# Substitutions in a nanobody against an Hpt domain-containing protein

The target is an Hpt domain-containing protein from Alphaproteobacteria: MIDWSRVIELRAEVGAEDFDEVIELFLEEVGEVIDRLQQGPDPENLEQDLHFLKGSALSLGFKTFSVLCQDGERKSAQGLAETVNVEQIVTEFDASKTVFLSEVKQRIAA

The starting nanobody, numbered sequentially along its chain: QVQLVETGGGLVQPGGSLRLSCAASGFTGGFIFMGWARQVPGKGLEWVSYILLRRYIYYQSSVKGRFTISRDNAKSTVYLQMNSLKPEDTAVYYCAREDVYEDSDGEPSLVDYWGQGTQVTVSS

Structure prediction before any mutation:
């Protein structure tokens, strides 16, 4: 679900003092896109939204979520945007976010 | 295919200004990380400034207040405005971008892309 080695690498890259701010910005920016998808995905923008979610998620170690976004991005690029399971993407984001927030302090202390 | 092209380097006197540009082409969508590193003679590669996600901006302490990073998403370009240049700013400046590619197993993976570098020389 979460690639904790990547999370530790990100923290080293931005610095421990800025890590919490980066996490908050990541969750806010990704959350805005997720909220838009829940309200009704726009087929013309879905590929771009899923590309952003994929990259942002992978950057923060949300591996399972990033794979779902890649699958949705592929479908959207093929003209099959209506087959994208947006509920599954949203559900996985919420699950990944919950695990991340509950475990991050323990994981980065190692 | 994908390409980062740096421009704007050159020779300038101390106290002068240069604007570096990094044009990205062949990428699908916006960047997650993009910015500038430099190779100072006799030192290793160091980050100068970058944009992470949409809003986080980093400046190295030695350049803060003198350098400004900016972006023009319509042109897929990131800029570094360098003011009040000093001899210690002399370096090769590299544009860097982190993006996602599909690996051989079909899974998303992060990769760093680097430009060719542009020489900035600050000398009397």
């Amino acid at each position: 679900m979460i690639d904790w080695s990547r999370v530790i690498e990100l923290r080293a890259e931005v610095g421990a003092e800025d890590f919490d701010e980066v996490i908050e910005l990541f969750l806010e920016e990704v959350g805005e896109v997720i909220d838009r998808l829940q309200q009704g995905p726009d087929p013309e923008n879905l590929e771009q939204d899923l590309h952003f979610l994929k990259g942002s998620a992978l950057s923060l170690g949300f591996k399972t979520f990033s794979v779902l976004c890649q699958d949705g991005e592929r479908k959207s690029a093929q003209g099959l945007a209506e087959t994208v399971n947006v509920e599954q993407i949203v559900t996985e984001f919420d699950a990944s976010k919950t695990v991340f927030l509950s475990e991050v302090k323990q994981r980065i202390a190692a | 295919q994908v390409q980062l092209v740096e421009t704007g380097g050159g020779l300038v006197q101390p106290g002068g200004s240069l604007r570096l540009s990094c044009a990205a082409s062949g990428f699908t969508g916006g960047f997650i990380f993009m910015g500038w590193a430099r190779q100072v003679p006799g030192k290793g590669l160091e980050w100068v400034s970058y944009i992470l996600l949409r809003r986080y901006i980093y400046y190295q302490s030695s350049v803060k207040g003198r350098f400004t990073i900016s972006r023009d998403n319509a042109k897929s370009t990131v800029y570094l405005q360098m003011n009040s240049l000093k001899p210690e700013d002399t370096a090769v400046y590299y544009c860097a971008r982190e993006d996602v590619y599909e690996d051989s197993d079909g899974e998303p993976s992060l990769v760093d892309y680097w430009g060719q570098g542009t020489q900035v020389t600050v000398s009397s």

All structures and binding effects described here are computed predictions, not measurements.

## L52V, D99Y and S109G

Binder L52 in CDR2 rests against target V22, while D99 and S109 in CDR3 graze target H51 and L58, respectively. Replacing all three is predicted to be strongly harmful, so the starting design remains the baseline. The mutant has no reliable bound structure. Valine may be too short and glycine may loosen the loop, but neither is tested separately.

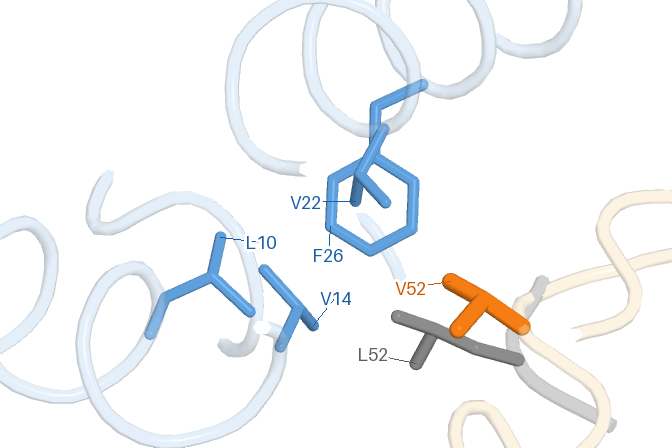
L52V near target L10, V14, V22 and F26, with the old side chain gray, the new one orange and target residues blue. Dashes in these pictures mark polar contacts in a single prediction; only those that persist from model to model count as bonds in the text.

## F33W and E98L

Binder F33 in CDR1 has no steady contact, and E98 in CDR3 forms a salt bridge with target R6 near the like-charged target E13. The pair is predicted to be neutral and is not kept. W33 only brushes target E13, L98 brushes R6 and S59, and binder R54 loses its hold on target E29. Relieving repulsion may just offset the lost contacts.

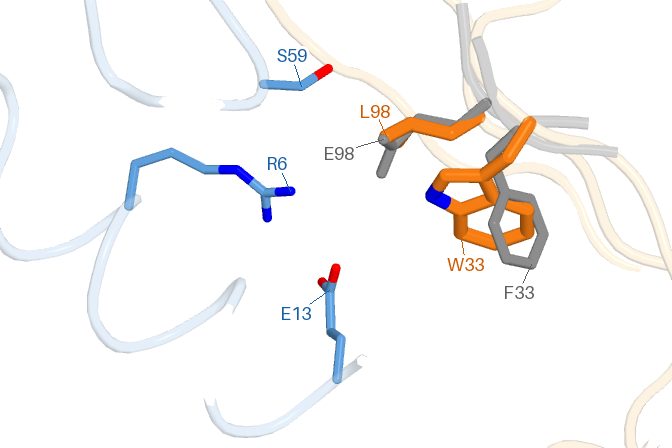
E98L and F33W with target R6, E13 and S59.

## L53G, R54K and L110F

In CDR2, L53 contacts target F26, and R54 contacts E29 and F52. In CDR3, L110 lies against target R6 and L58. This mutant is predicted to weaken binding. The pose shifts: G53 loses target F26 and K54 loses F52, although F110 adds S59. Removing leucine from an aromatic patch is a plausible cost.

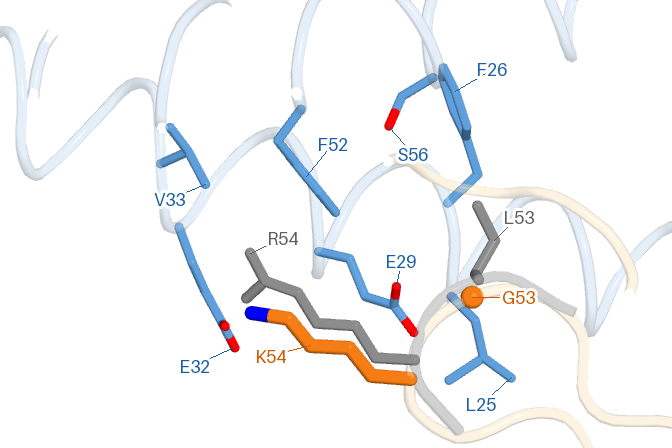
R54K and L53G near target F26, E29 and F52.

## R54K and E98L

Binder R54 touches target F52 and E29, hydrogen bonding to the latter through its backbone, while binder E98 pairs with target R6. The substitutions are predicted to be harmless but bring no gain, so the baseline stands. K54 preserves arginine's contacts, though near the positive target R36, and L98 merely skims target S59. Lysine's apparent acceptability here points to L53G or L110F as the previous mutant's problem.

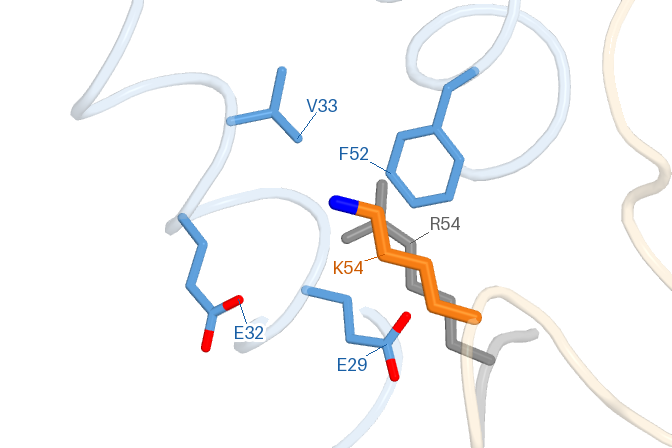
R54K beside target E29, E32, V33 and F52.

## G29S, Y101D and D112W

Binder G29 in CDR1 lightly touches target H51, while Y101 and D112 in CDR3 have no consistent partners. Together the substitutions are predicted to be beneficial, and all three enter the baseline.

S29 still only grazes target H51, D101 grazes Q70, and W112 makes no steady contact. Elsewhere, binder I32 gains packing against target F26, as does binder E107 against target K63. The benefit may be indirect, since the new side chains' contacts explain little.

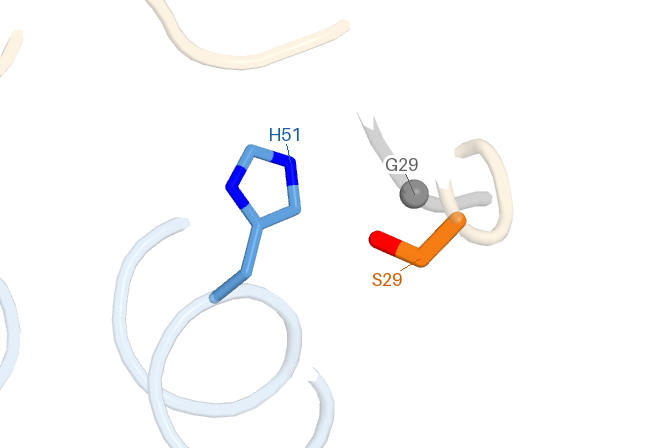
G29S next to target H51.

## L52M, D99Y, P108Q and L110E

In this baseline, binder L52 meets target V22, L25 and F26, and D99 hydrogen bonds to target H51. In CDR3, P108 nestles among target K54, S66, V67 and Q70, and L110 against R6 and L58. The mutant is predicted to be severely deleterious. No dependable pose emerges, perhaps because glutamine removes proline's rigidity and glutamate puts charge beside a target leucine.

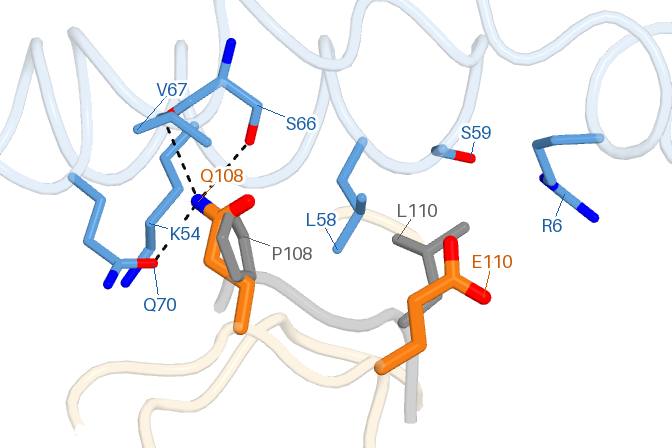
P108Q and L110E with target R6, K54, L58, S66, V67 and Q70.

## Y56R, D99N, S109L and L110K

Binder Y56 in CDR2 lies on target E21 and L25. D99 bonds to target H51, S109 skims target L58, and L110 contacts target R6 and L58. Changing them is predicted to weaken binding greatly. The nanobody cannot be placed with confidence. One suspect is K110, which would trade nonpolar packing for a positive charge near target R6.

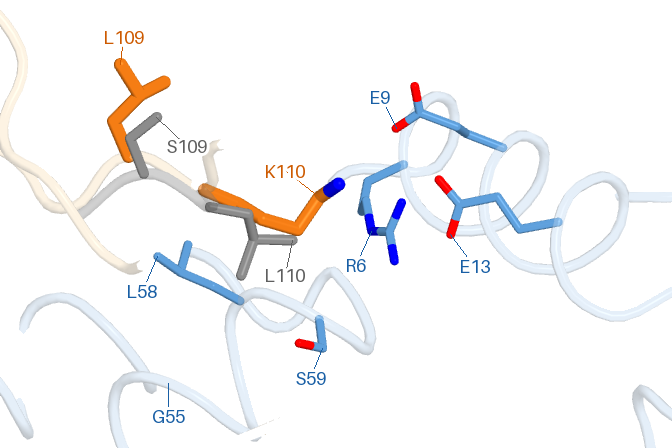
L110K and S109L near target R6, E13, L58 and S59.

## L53R, E98K and D101G

Binder L53 sits against target F26, E29 and F52, E98 is near target E13, and D101 brushes target Q70. The combination is predicted to be harmful.

That is despite new salt bridges from R53 to target E29 and from K98 to E13, plus hydrogen bonds from R53 to target S56 and the F52 backbone. The costs probably outweigh them: K98 approaches the like-charged target R6, binder R55 loses its bridge to E29, and binder I32 leaves F26.

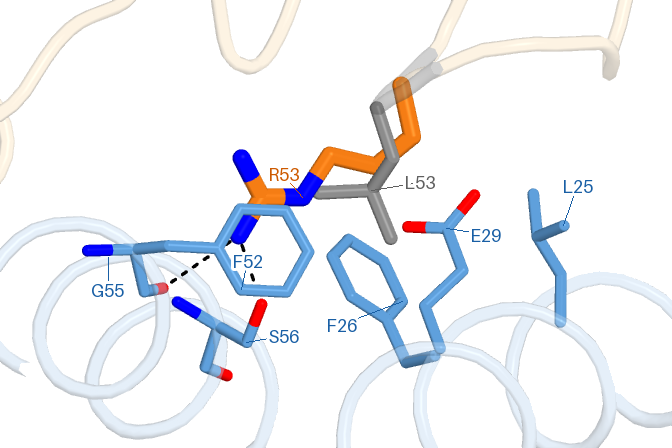
L53R among target F26, E29, F52 and S56.

## R54N, Y56R, P108V and S109L

In CDR2, R54 contacts target E29, and Y56 covers E21 and L25. In CDR3, P108 fits against target K54, S66, V67 and Q70, and S109 grazes L58. This set is predicted to be highly deleterious. With no trustworthy pose, the cause is uncertain, but losing the tyrosine and proline rings could disrupt both loops' packing.

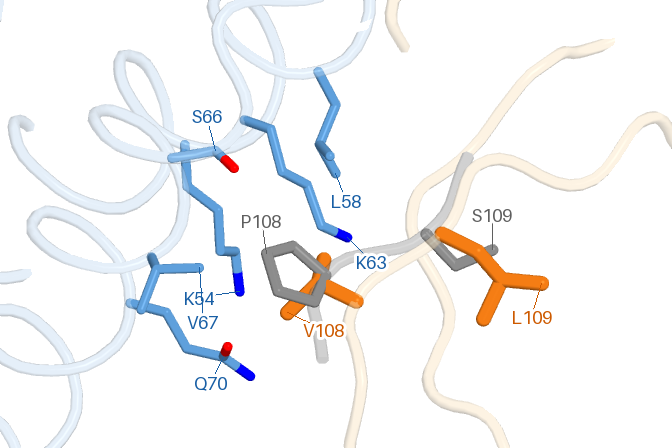
P108V and S109L beside target K54, L58, S66, V67 and Q70.

## I32L, L52T, L53K and E107I

Binder I32, L52 and L53 converge on target F26, while binder E107 forms a salt bridge with target K63. Replacing them is predicted to weaken binding sharply. The bound arrangement is unresolved. Plausibly, polar side chains spoil the hydrophobic cluster while isoleucine removes a useful charge pair.

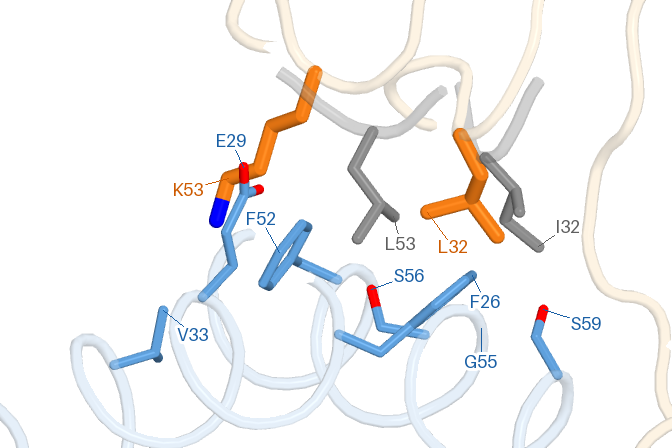
L53K and I32L overlaid on the baseline pose, near target F26, E29, F52 and G55.

## Y50W, L53N and P108L

Binder Y50 in CDR2 just reaches target V14, L53 contacts target F26, E29 and F52, and P108 contacts target K54, S66, V67 and Q70. The mutant is predicted to be deleterious. W50 has no stable partner, N53 hydrogen bonds to target E29 but loses F52, and L108 trades target S66 and V67 for L58. The original leucine and proline probably fit their patches better.

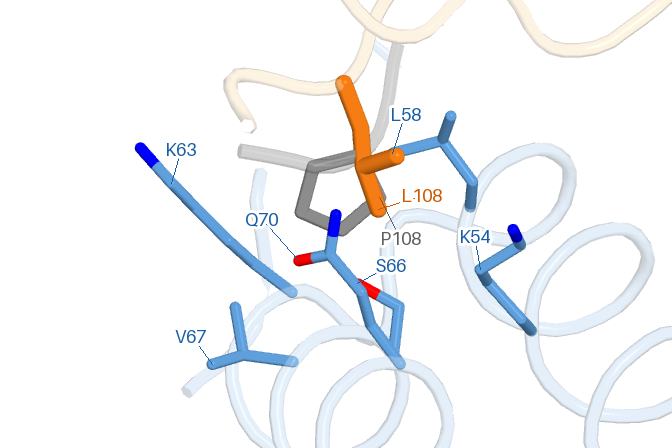
P108L with target K54, L58, S66, V67 and Q70.

## T28S, I32L, L52R and V100W

In CDR1, T28 grazes target H51 and I32 contacts F26 and G55. Binder L52 covers target V22, L25 and F26, and V100 in CDR3 lies on target K54 and G55. These substitutions are predicted to be very harmful. No convincing complex results. Arginine may bury a charge, and tryptophan may be too bulky so close to the target helix.

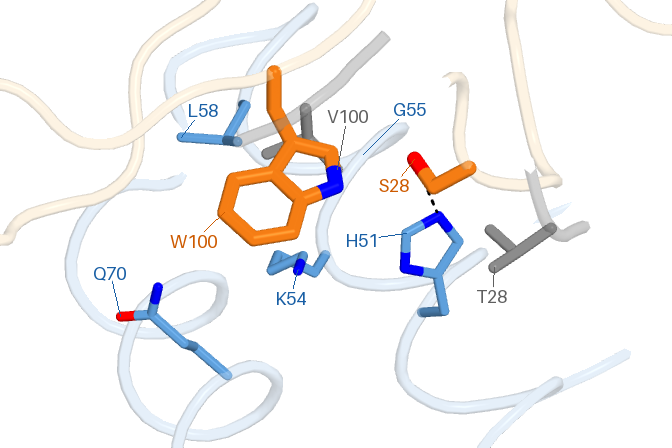
V100W and T28S near target H51, K54 and G55.

## F33W and E98L with S29, D101 and W112 present

Binder F33 still lacks a steady contact, and E98 remains near target E13, now without its bridge to target R6. Here the pair is predicted to strengthen binding, and both join the baseline.

W33 settles against target E13 and V14, L98 brushes S59, and binder L53 gains target L25. The larger ring likely adds packing, while removing glutamate no longer sacrifices a salt bridge. A previously neutral pair can therefore be worth retesting in a new background.

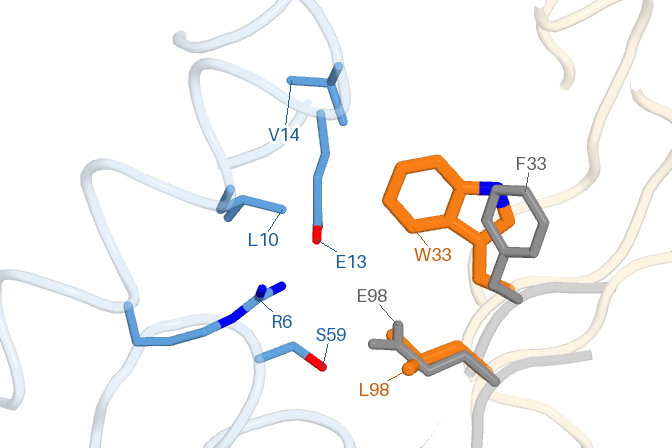
F33W and E98L beside target R6, E13, V14 and S59.

## S29N and L52Y

Binder S29 now touches and hydrogen bonds to target H51, and L52 contacts target V22, L25 and F26. Substituting both is predicted to be harmful. N29 leaves H51 and only grazes target Q48. Y52 keeps V22, reaches target L10 and hydrogen bonds to S59, but loses L25 and F26. Binder I32 and L53 also shed contacts, suggesting that tyrosine disturbs the cluster.

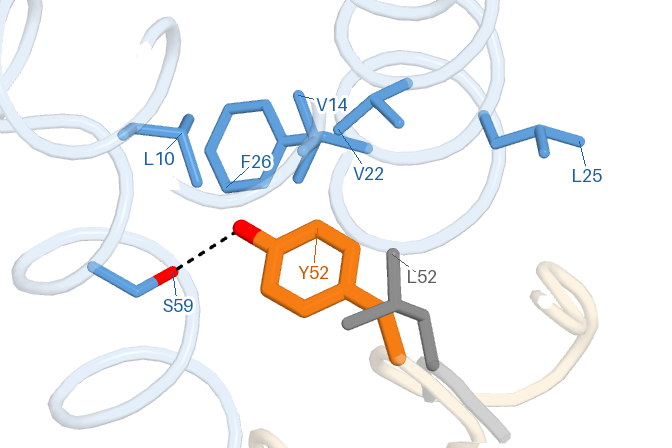
L52Y among target L10, V22, L25, F26 and S59.

## W33F, R54I, Y56F and Y58F

Binder W33 contacts target E13 and V14, and R54 now forms salt bridges with target E29 and E32. Y56 covers target E21, V22 and L25, while nearby Y58 skims target D18. The mutant is predicted to weaken binding.

F33 loses both contacts, I54 touches target E29 and F52 without salt bridges, F56 drops V22, and F58 changes little. The smaller ring at 33 and lost charge at 54 may both contribute.

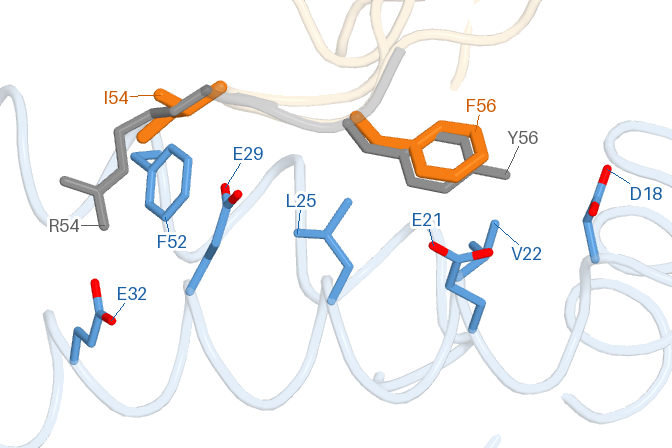
Y56F and R54I near target E21, V22, L25, E29, E32 and F52.

## G30S, F31P, R55S and S109T

Binder G30 and F31 in CDR1 make no lasting contacts, while R55 and S109 lightly touch target E29 and L58, respectively. This mutant is predicted to be helpful and becomes the baseline. Contacts at these positions are unchanged and do not explain the gain. Replacing glycine and adding proline might stiffen CDR1, but no substitution is isolated.

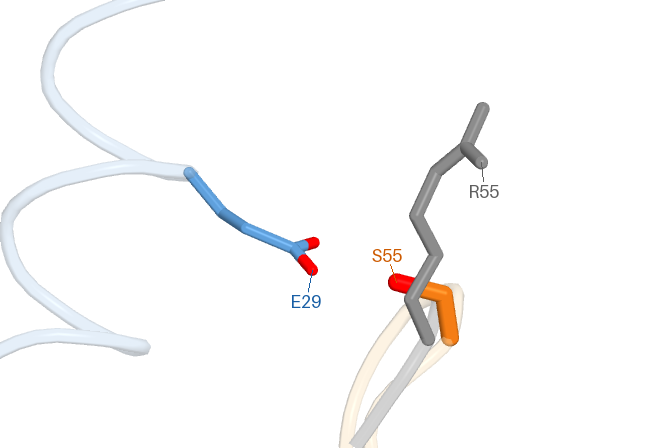
R55S beside target E29.

## The resulting design and the target's preferences

The best design carries G29S, G30S, F31P, F33W, R55S, E98L, Y101D, S109T and D112W. It has a confidently modelled interface and is predicted to bind far better than the starting nanobody.

Its sequence: QVQLVETGGGLVQPGGSLRLSCAASGFTSSPIWMGWARQVPGKGLEWVSYILLRSYIYYQSSVKGRFTISRDNAKSTVYLQMNSLKPEDTAVYYCARLDVDEDSDGEPTLVWYWGQGTQVTVSS

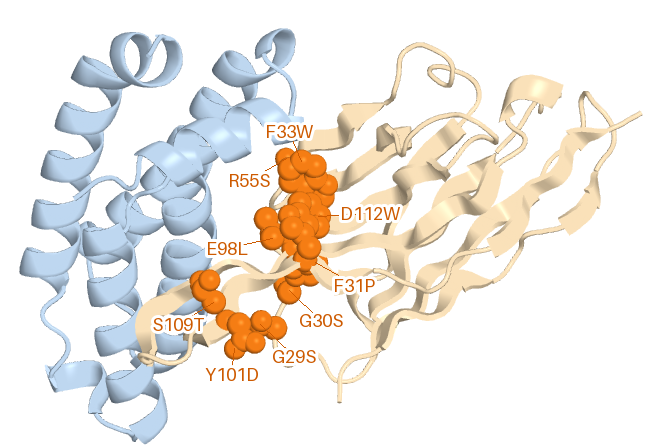
The whole final complex, with the target pale blue, the binder pale orange and side chains that differ from the start as orange spheres.

The predictions favor aliphatic binder residues I32, L52 and L53 around target F26, with the leucines extending to V22, L25 and F52. Aromatic residues flank them: W33 on target E13 and V14, and Y56 on target E21 and L25. In CDR3, they favor compact V100 over target G55, rigid P108 against target K54, S66, V67 and Q70, and nonpolar L110 beside target R6 and L58.

Polar contacts complete the modelled interface. Acidic binder E102 and E107 pair with target R74 and K63, while binder S29 and W112 hydrogen bond to target H51 and E13. The binder backbone bonds to target E29 at R54, and to target Q70 and R74 at G106.

Because substitutions always come in groups, individual preferences remain inferences. Still, the predictions argue against charged replacements at binder 52, 53 and 110, extra bulk at 100, and replacing D99 or P108. They favor preserving the packed core and varying its loosely engaged edges.